Engineer: This site on the cupin 2 conserved barrel domain protein from Natrinema mixes greasy side chains with charged ones. How can a nanobody cover the former without stranding the latter away from water?

The target is: MTEPLLRRGADLEYETVDAADGLEKAVLLNDDHGAPTFAIRRFVLEPGAEVPKHTNDVEHEQYVLAGEYTVGLEDEEYEVEAGDSLLIPAGTVHWYRNESDRPGAFICAVPNGDDEIELLE

The starting nanobody is: QVQLQESGGGLVQAGGSLRLSCAASGSTLSGYDNGWYRQAPGKEREFVATIFLEVLKFYADSVKGRFTISRDNAKNTVYLQMNSLKPEDTAVYYCAVDRLYSSIYSSEPDYWGQGTQVTVSS

Analyst: Numbering runs sequentially along each chain, with no antibody scheme. All structures and binding outcomes here are computed, not measured.

Engineer: In the binder's CDR2, F52 rests on target V44, A66, P103, G104 and A105, while D98 in CDR3 forms a salt bridge with target R102. Does F52Y/D98N tighten or loosen binding?

Analyst: Loosens it, by the look of the prediction, with no reliable pose. Burying a hydroxyl or losing the charge pair could be responsible.

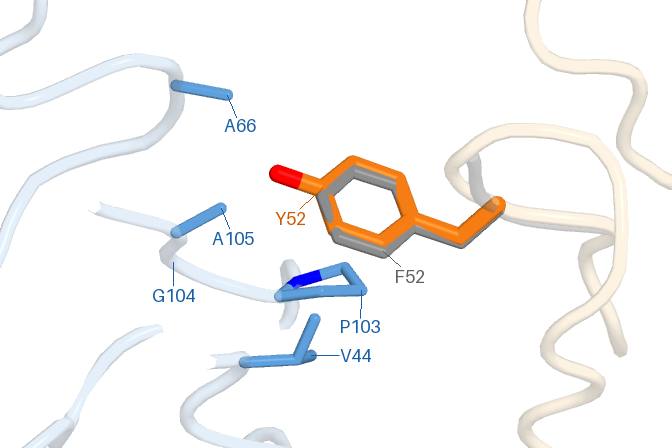
F52Y beside target V44, A66 and P103, with the old side chain gray, the new one orange and the target blue. Here and below, any dashes link polar atoms that lie close in one sampled model; the discussion ignores those that don't recur across predictions.

Engineer: Binder V55 touches target A10 and Y14, and binder L56 touches target Y14 and V44. Suppose V55Y/L56N is introduced?

Analyst: Predicted binding weakens, and the placement is uncertain. Tyrosine may crowd this nonpolar patch, and asparagine may cover it poorly.

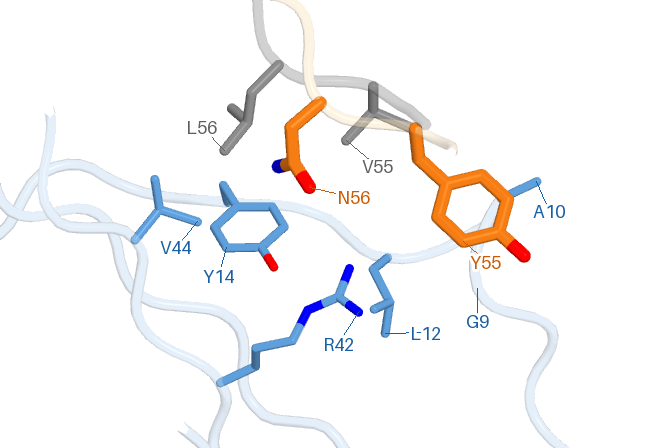
V55Y/L56N with target A10, Y14 and V44.

Engineer: Binder Y101 lies against target L65, and binder S107 hydrogen-bonds to target R102 through its backbone. What is the expected effect of Y101F/S107D?

Analyst: It is expected to diminish binding. No dependable pose emerges, so I cannot separate the lost hydroxyl from the added charge.

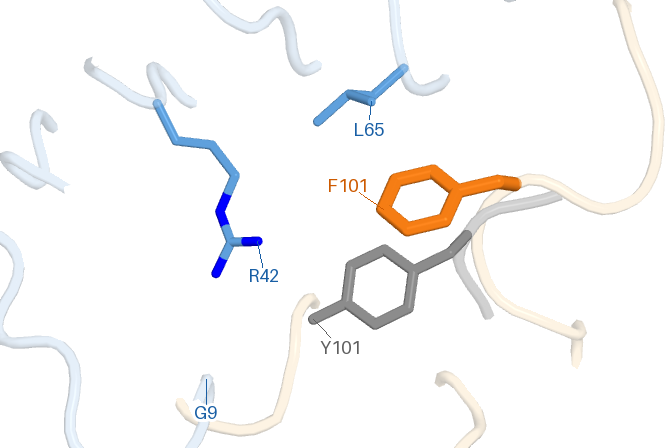
Y101F with target R42 and L65.

Engineer: Binder Y105 only grazes target E68 and E81. Does F52P/D98Y/Y105M, which also replaces the ring over target V44 and the partner of target R102, strengthen binding?

Analyst: No, modelled binding gets weaker, without a settled pose. Losing a broad nonpolar contact and a salt bridge together is a plausible cause.

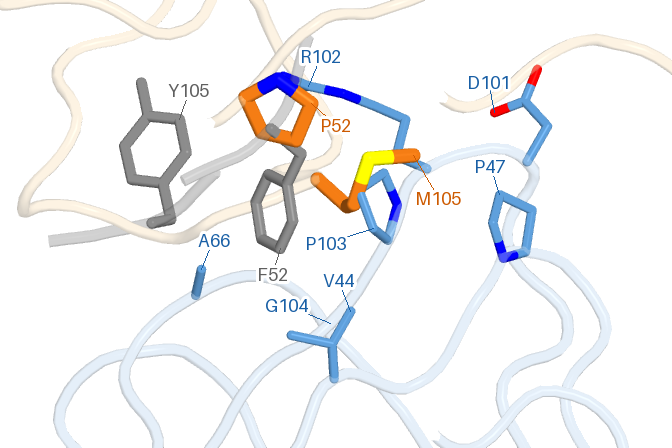
F52P and Y105M laid onto the earlier pose, near target V44, A66 and P103.

Engineer: Binder L53 leans on target L65, which binder S102 just brushes. With the ring over target V44 replaced too, does F52K/L53I/S102T reduce the hold?

Analyst: Yes, the predicted hold is reduced and the pose is unclear. Lysine on a nonpolar patch is my suspect, though it is not tested alone.

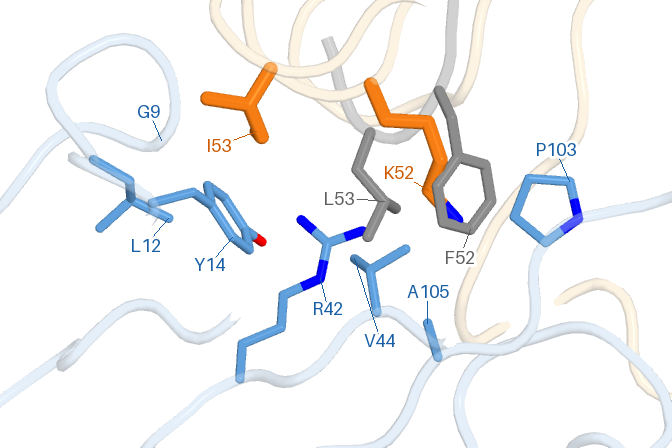
F52K and L53I near target V44, P103 and A105.

Engineer: L53R/S107T changes the binder's leucine on target L65 and its serine bonded to target R102. Does that strengthen or weaken the complex?

Analyst: Weakens it, in the prediction, leaving no trustworthy pose. Arginine may be a poor substitute against a leucine, especially with target R42 nearby.

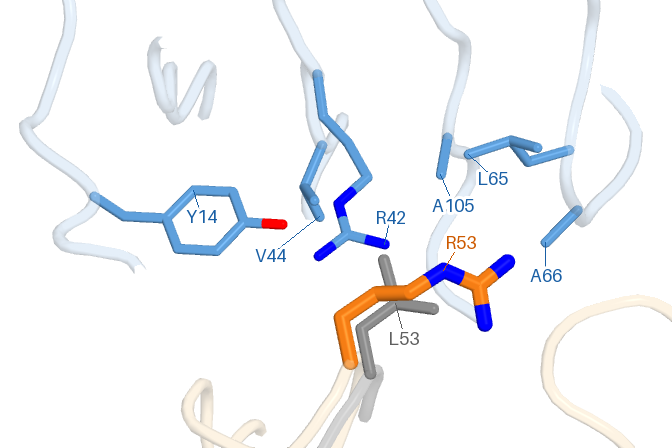
L53R with target R42, L65 and A66.

Engineer: Binder L56 covers target Y14 and V44, while binder I104 has no lasting contact. Is binding tighter or looser with L56G/I104W?

Analyst: Looser, it appears from the modelling, with no convincing placement. Glycine has no side chain to cover that patch, though the bulky tryptophan could also interfere.

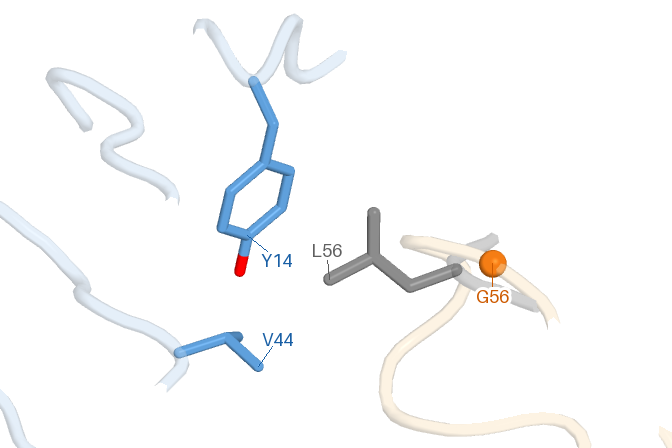
L56G with target Y14 and V44.

Engineer: Binder S103 skims target A82, and its neighbor I104 makes no steady contact. What happens with S103G/I104N?

Analyst: Predicted binding improves, making this candidate the best design so far. Binder G103 lightly touches target L65, A66 and A82, N104 still has no steady partner, and S107 loses its backbone bond to target R102. Those contacts hardly explain the gain; glycine may let the loop settle differently.

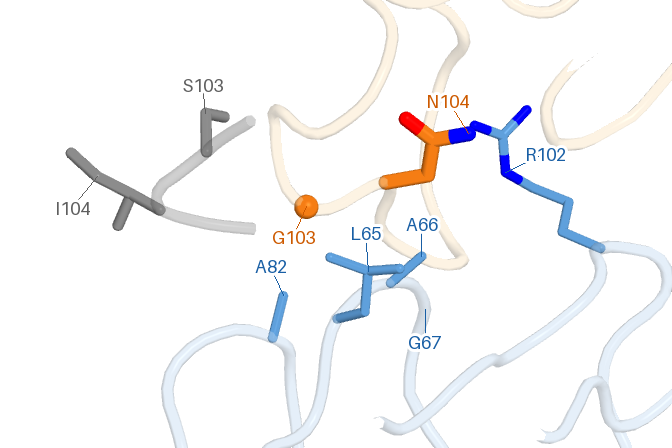
S103G/I104N with target L65, A66, A82 and R102.

Engineer: In that design, binder F58 spans target V44, E46, P47 and P103, and binder S106 grazes target E68 and R102. What should I expect from F58I/S106G?

Analyst: It is expected to enhance binding, so both edits join the best design so far. Binder I58 keeps only target E46 and P103, while G106 makes a backbone hydrogen bond to target R102. Glycine's flexibility may allow that bond, but neither edit can claim the credit alone.

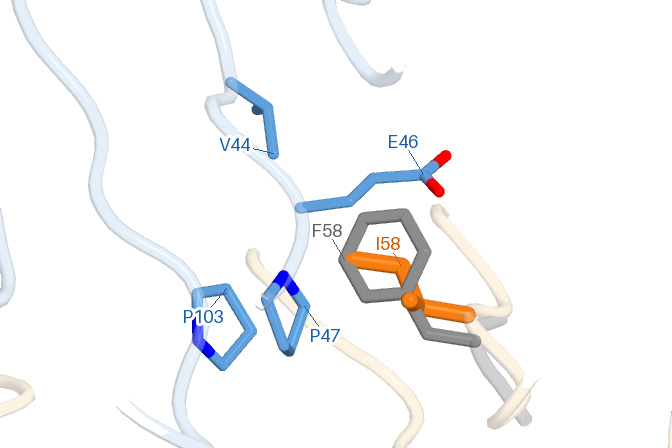
F58I with target V44, E46, P47 and P103.

Engineer: Binder G106 now bonds to target R102, and binder P109 rests against it. Does G106E/P109E strengthen binding?

Analyst: No, computed binding stays about the same, and the edits are dropped. Binder E106 sits near the like charge of target E68, E109 has no steady contact, and Y105 leaves target A66. New contacts may compensate: binder Y37 meets target R102, while binder E54 and G103 bond to the backbones of target A10 and G67, respectively.

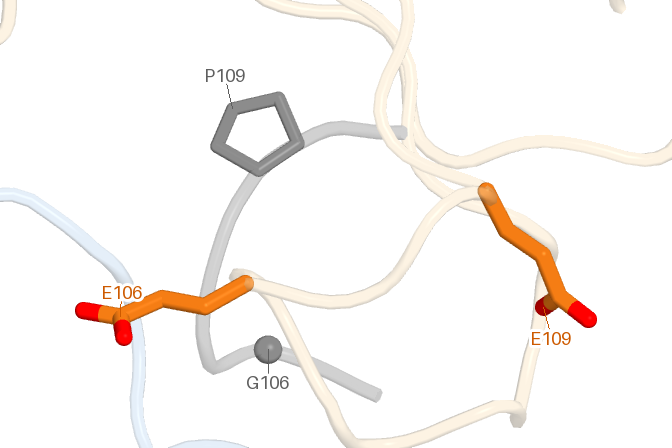
G106E/P109E with the old binder laid onto the new pose and no target residue close enough to draw.

Engineer: Binder E54 barely reaches target G9 and A10, and binder Y101 sits on target L65. Does E54Q/Y101W reduce the hold?

Analyst: No, the predicted hold is essentially unaffected, and the best design so far stands. Binder Q54 settles against target G9 and A10, and W101 covers target R42 and L65. However, binder L53 loses target L65, so the larger ring may simply trade one contact for another.

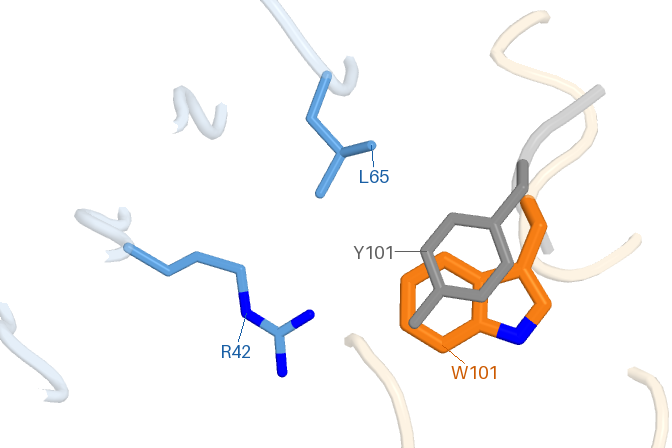
Y101W with target R42 and L65.

Engineer: Binder T50 brushes target P103, F52 covers the patch around target V44, and Y101 meets target L65. Does T50S/F52Y/Y101H strengthen or weaken the complex?

Analyst: Weakens it greatly in the prediction, with no credible pose. Tyrosine at binder position 52 again appears in a weaker candidate, hinting that the patch has no room or partner for a hydroxyl, though histidine may contribute.

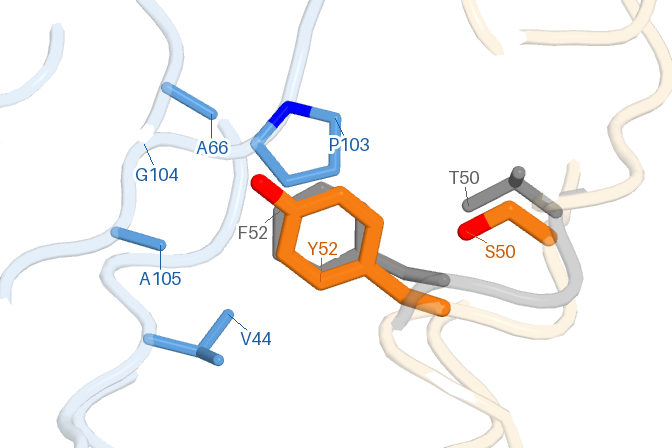
F52Y and T50S near target V44, A66 and P103.

Engineer: Binder L53 lies against target R42 and L65, and binder P109 against target R102. Does L53Q/P109Q tighten or loosen binding?

Analyst: Loosens it sharply, by the look of the prediction, and the placement is unreliable. Since P109E is tolerated in another candidate, I suspect the loss of leucine's nonpolar fit.

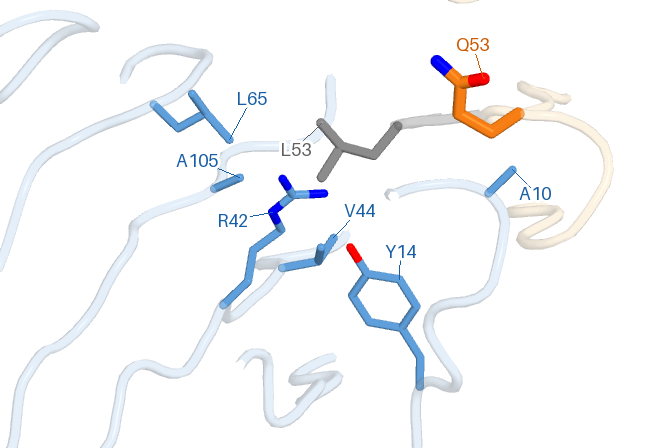
L53Q laid onto the earlier pose, near target R42, V44 and L65.

Engineer: Binder E54 grazes target G9 and A10, and I58 touches target E46 and P103. Binder Y105 now rests on target L65 and A66 and bonds backbone to backbone with target G67. Suppose E54R/I58F/Y105R is introduced?

Analyst: Predicted binding falls a long way, with no settled pose. Earlier designs accommodate F58, so suspicion falls on the arginines, perhaps the charge reversal at binder position 54.

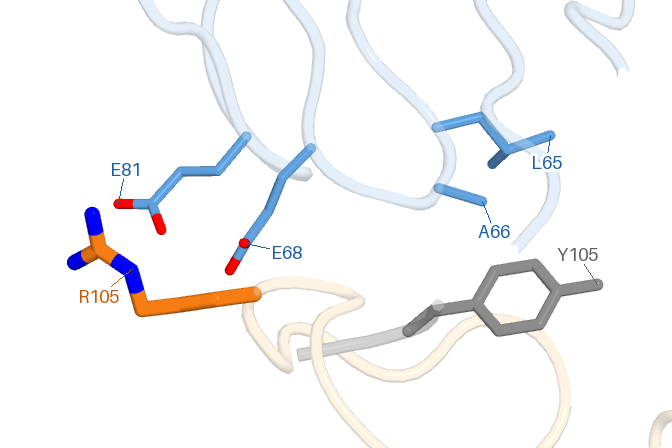
Y105R laid onto the earlier pose, near target L65, A66, E68 and E81.

Engineer: T50G/F52L/G106S alters the binder's light touch on target P103, its ring over target V44 and its glycine bonded to target R102. What is the expected effect?

Analyst: It is expected to diminish binding greatly, and the pose is doubtful. Leucine is nonpolar but may not cover the patch as a flat ring does. The other edits could also disturb the loops.

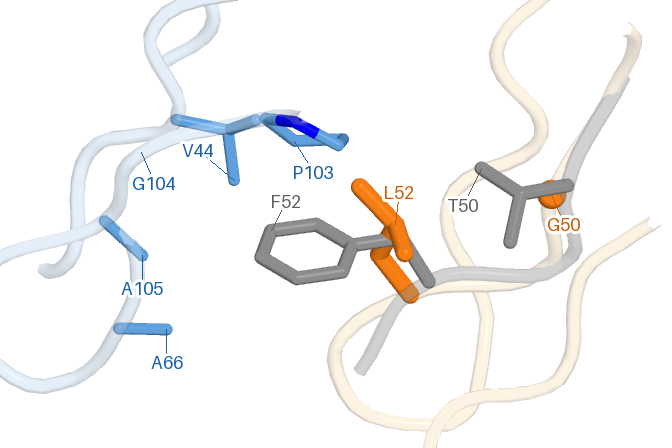
F52L and T50G near target V44, A66 and P103.

Engineer: Binder Y105 contacts target L65, A66 and G67, and binder S107 currently hydrogen-bonds to target E68 and R102. Does Y105A/S107Y strengthen binding?

Analyst: No, modelled binding stays about the same, so neither edit is kept. Binder A105 only skims target G67, E81 and A82, and Y107 keeps just the backbone bond to target R102. Binder L53 loses target L65 and P109 loses target R102, but G103 bonds to target G67. Backbone bonds may be making up for side chains here.

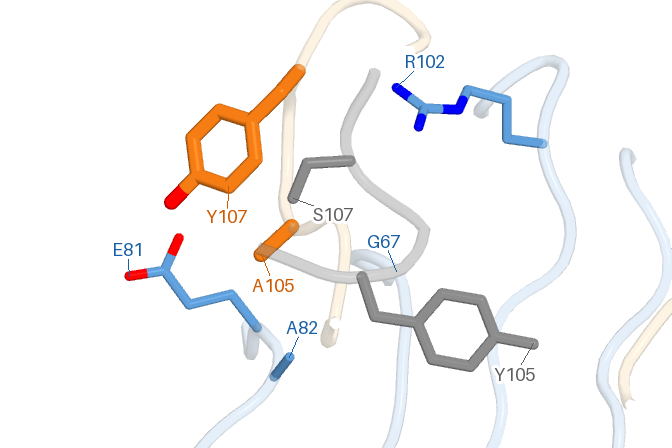
Y105A/S107Y with the old binder laid onto the new pose, near target G67, E81, A82 and R102.

Engineer: With binder E54 beside target G9 and A10, and S107 bonded to target E68 and R102, does E54K/S107G reduce the hold?

Analyst: Yes, the predicted hold is much reduced, with no reliable placement. A positive charge at binder position 54 again accompanies a large loss, though another glycine could also make CDR3 too floppy.

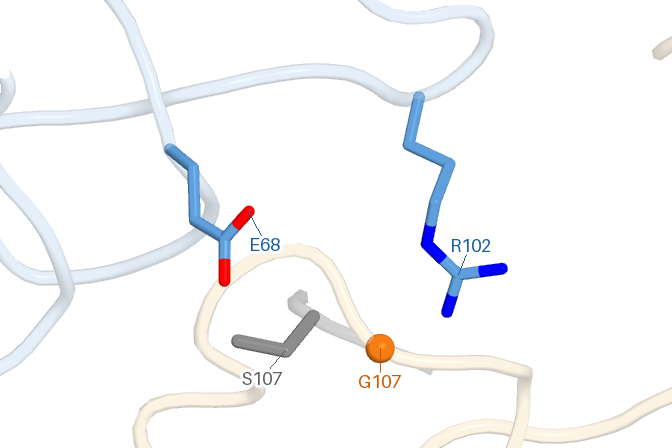
S107G laid onto the earlier pose, near target E68 and R102.

Engineer: In the binder's CDR1, G31 and N34 have no steady contacts, while Y105 in CDR3 meets target L65, A66 and G67. Does G31N/N34P/Y105R strengthen or weaken the complex?

Analyst: Strengthens it, according to the prediction, and all three edits are kept. Binder R105 lies against target A82 and hydrogen-bonds to its backbone, and binder E54 gains a bond to the backbone of target A10. Binder N31 and P34 make no steady contact but might shape the loops. Y105R also appears in a much weaker candidate, so its effect may depend on its companions.

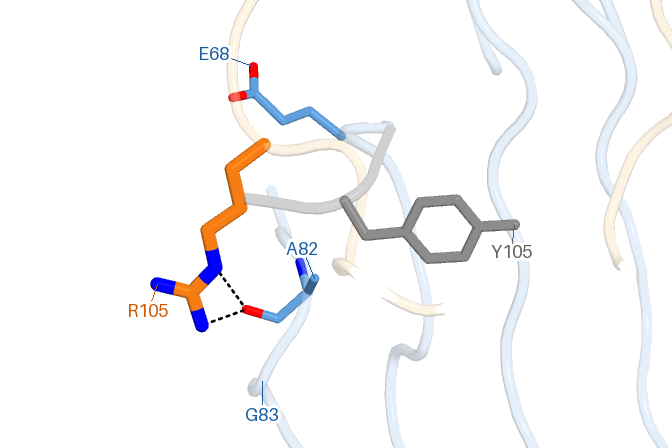
Y105R with the old binder laid onto the new pose, near target E68, A82 and G83.

Engineer: Which design comes out best overall?

Analyst: That last candidate, combining G31N/N34P/F58I/S103G/I104N/Y105R/S106G. It is predicted to bind far better than the start, with moderate confidence in the interface.

Its sequence is: QVQLQESGGGLVQAGGSLRLSCAASGSTLSNYDPGWYRQAPGKEREFVATIFLEVLKIYADSVKGRFTISRDNAKNTVYLQMNSLKPEDTAVYYCAVDRLYSGNRGSEPDYWGQGTQVTVSS

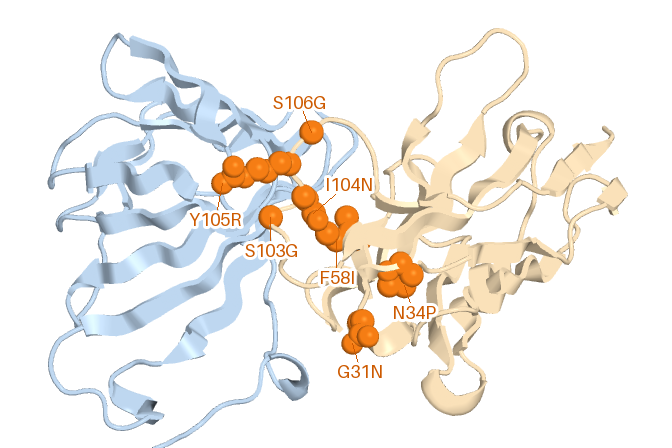
The final complex, with the target pale blue, the binder pale orange and side chains that differ from the start as orange spheres.

Engineer: So what does this target want from a binder?

Analyst: The predictions favor a nonpolar CDR2: phenylalanine at 52 over target V44, A66, P103 and A105, leucine at 53 against target R42 and L65, and V55 and L56 around target Y14. Binder I58 meets target E46 and P103, with framework K64 pairing with that glutamate.

In CDR3, they favor surrounding target R102 with a salt bridge from binder D98, backbone bonds from G106 and E108, and packing from N104 and P109. Glycines at binder positions 103 and 106 suit backbone bonds to target G67 and E68, and binder R105 reaches target A82.

They disfavor replacing binder F52 or L53, making L56 small or polar, removing the charge of D98, and putting a positive charge at 54. Every candidate changes several residues at once, so each preference remains an inference.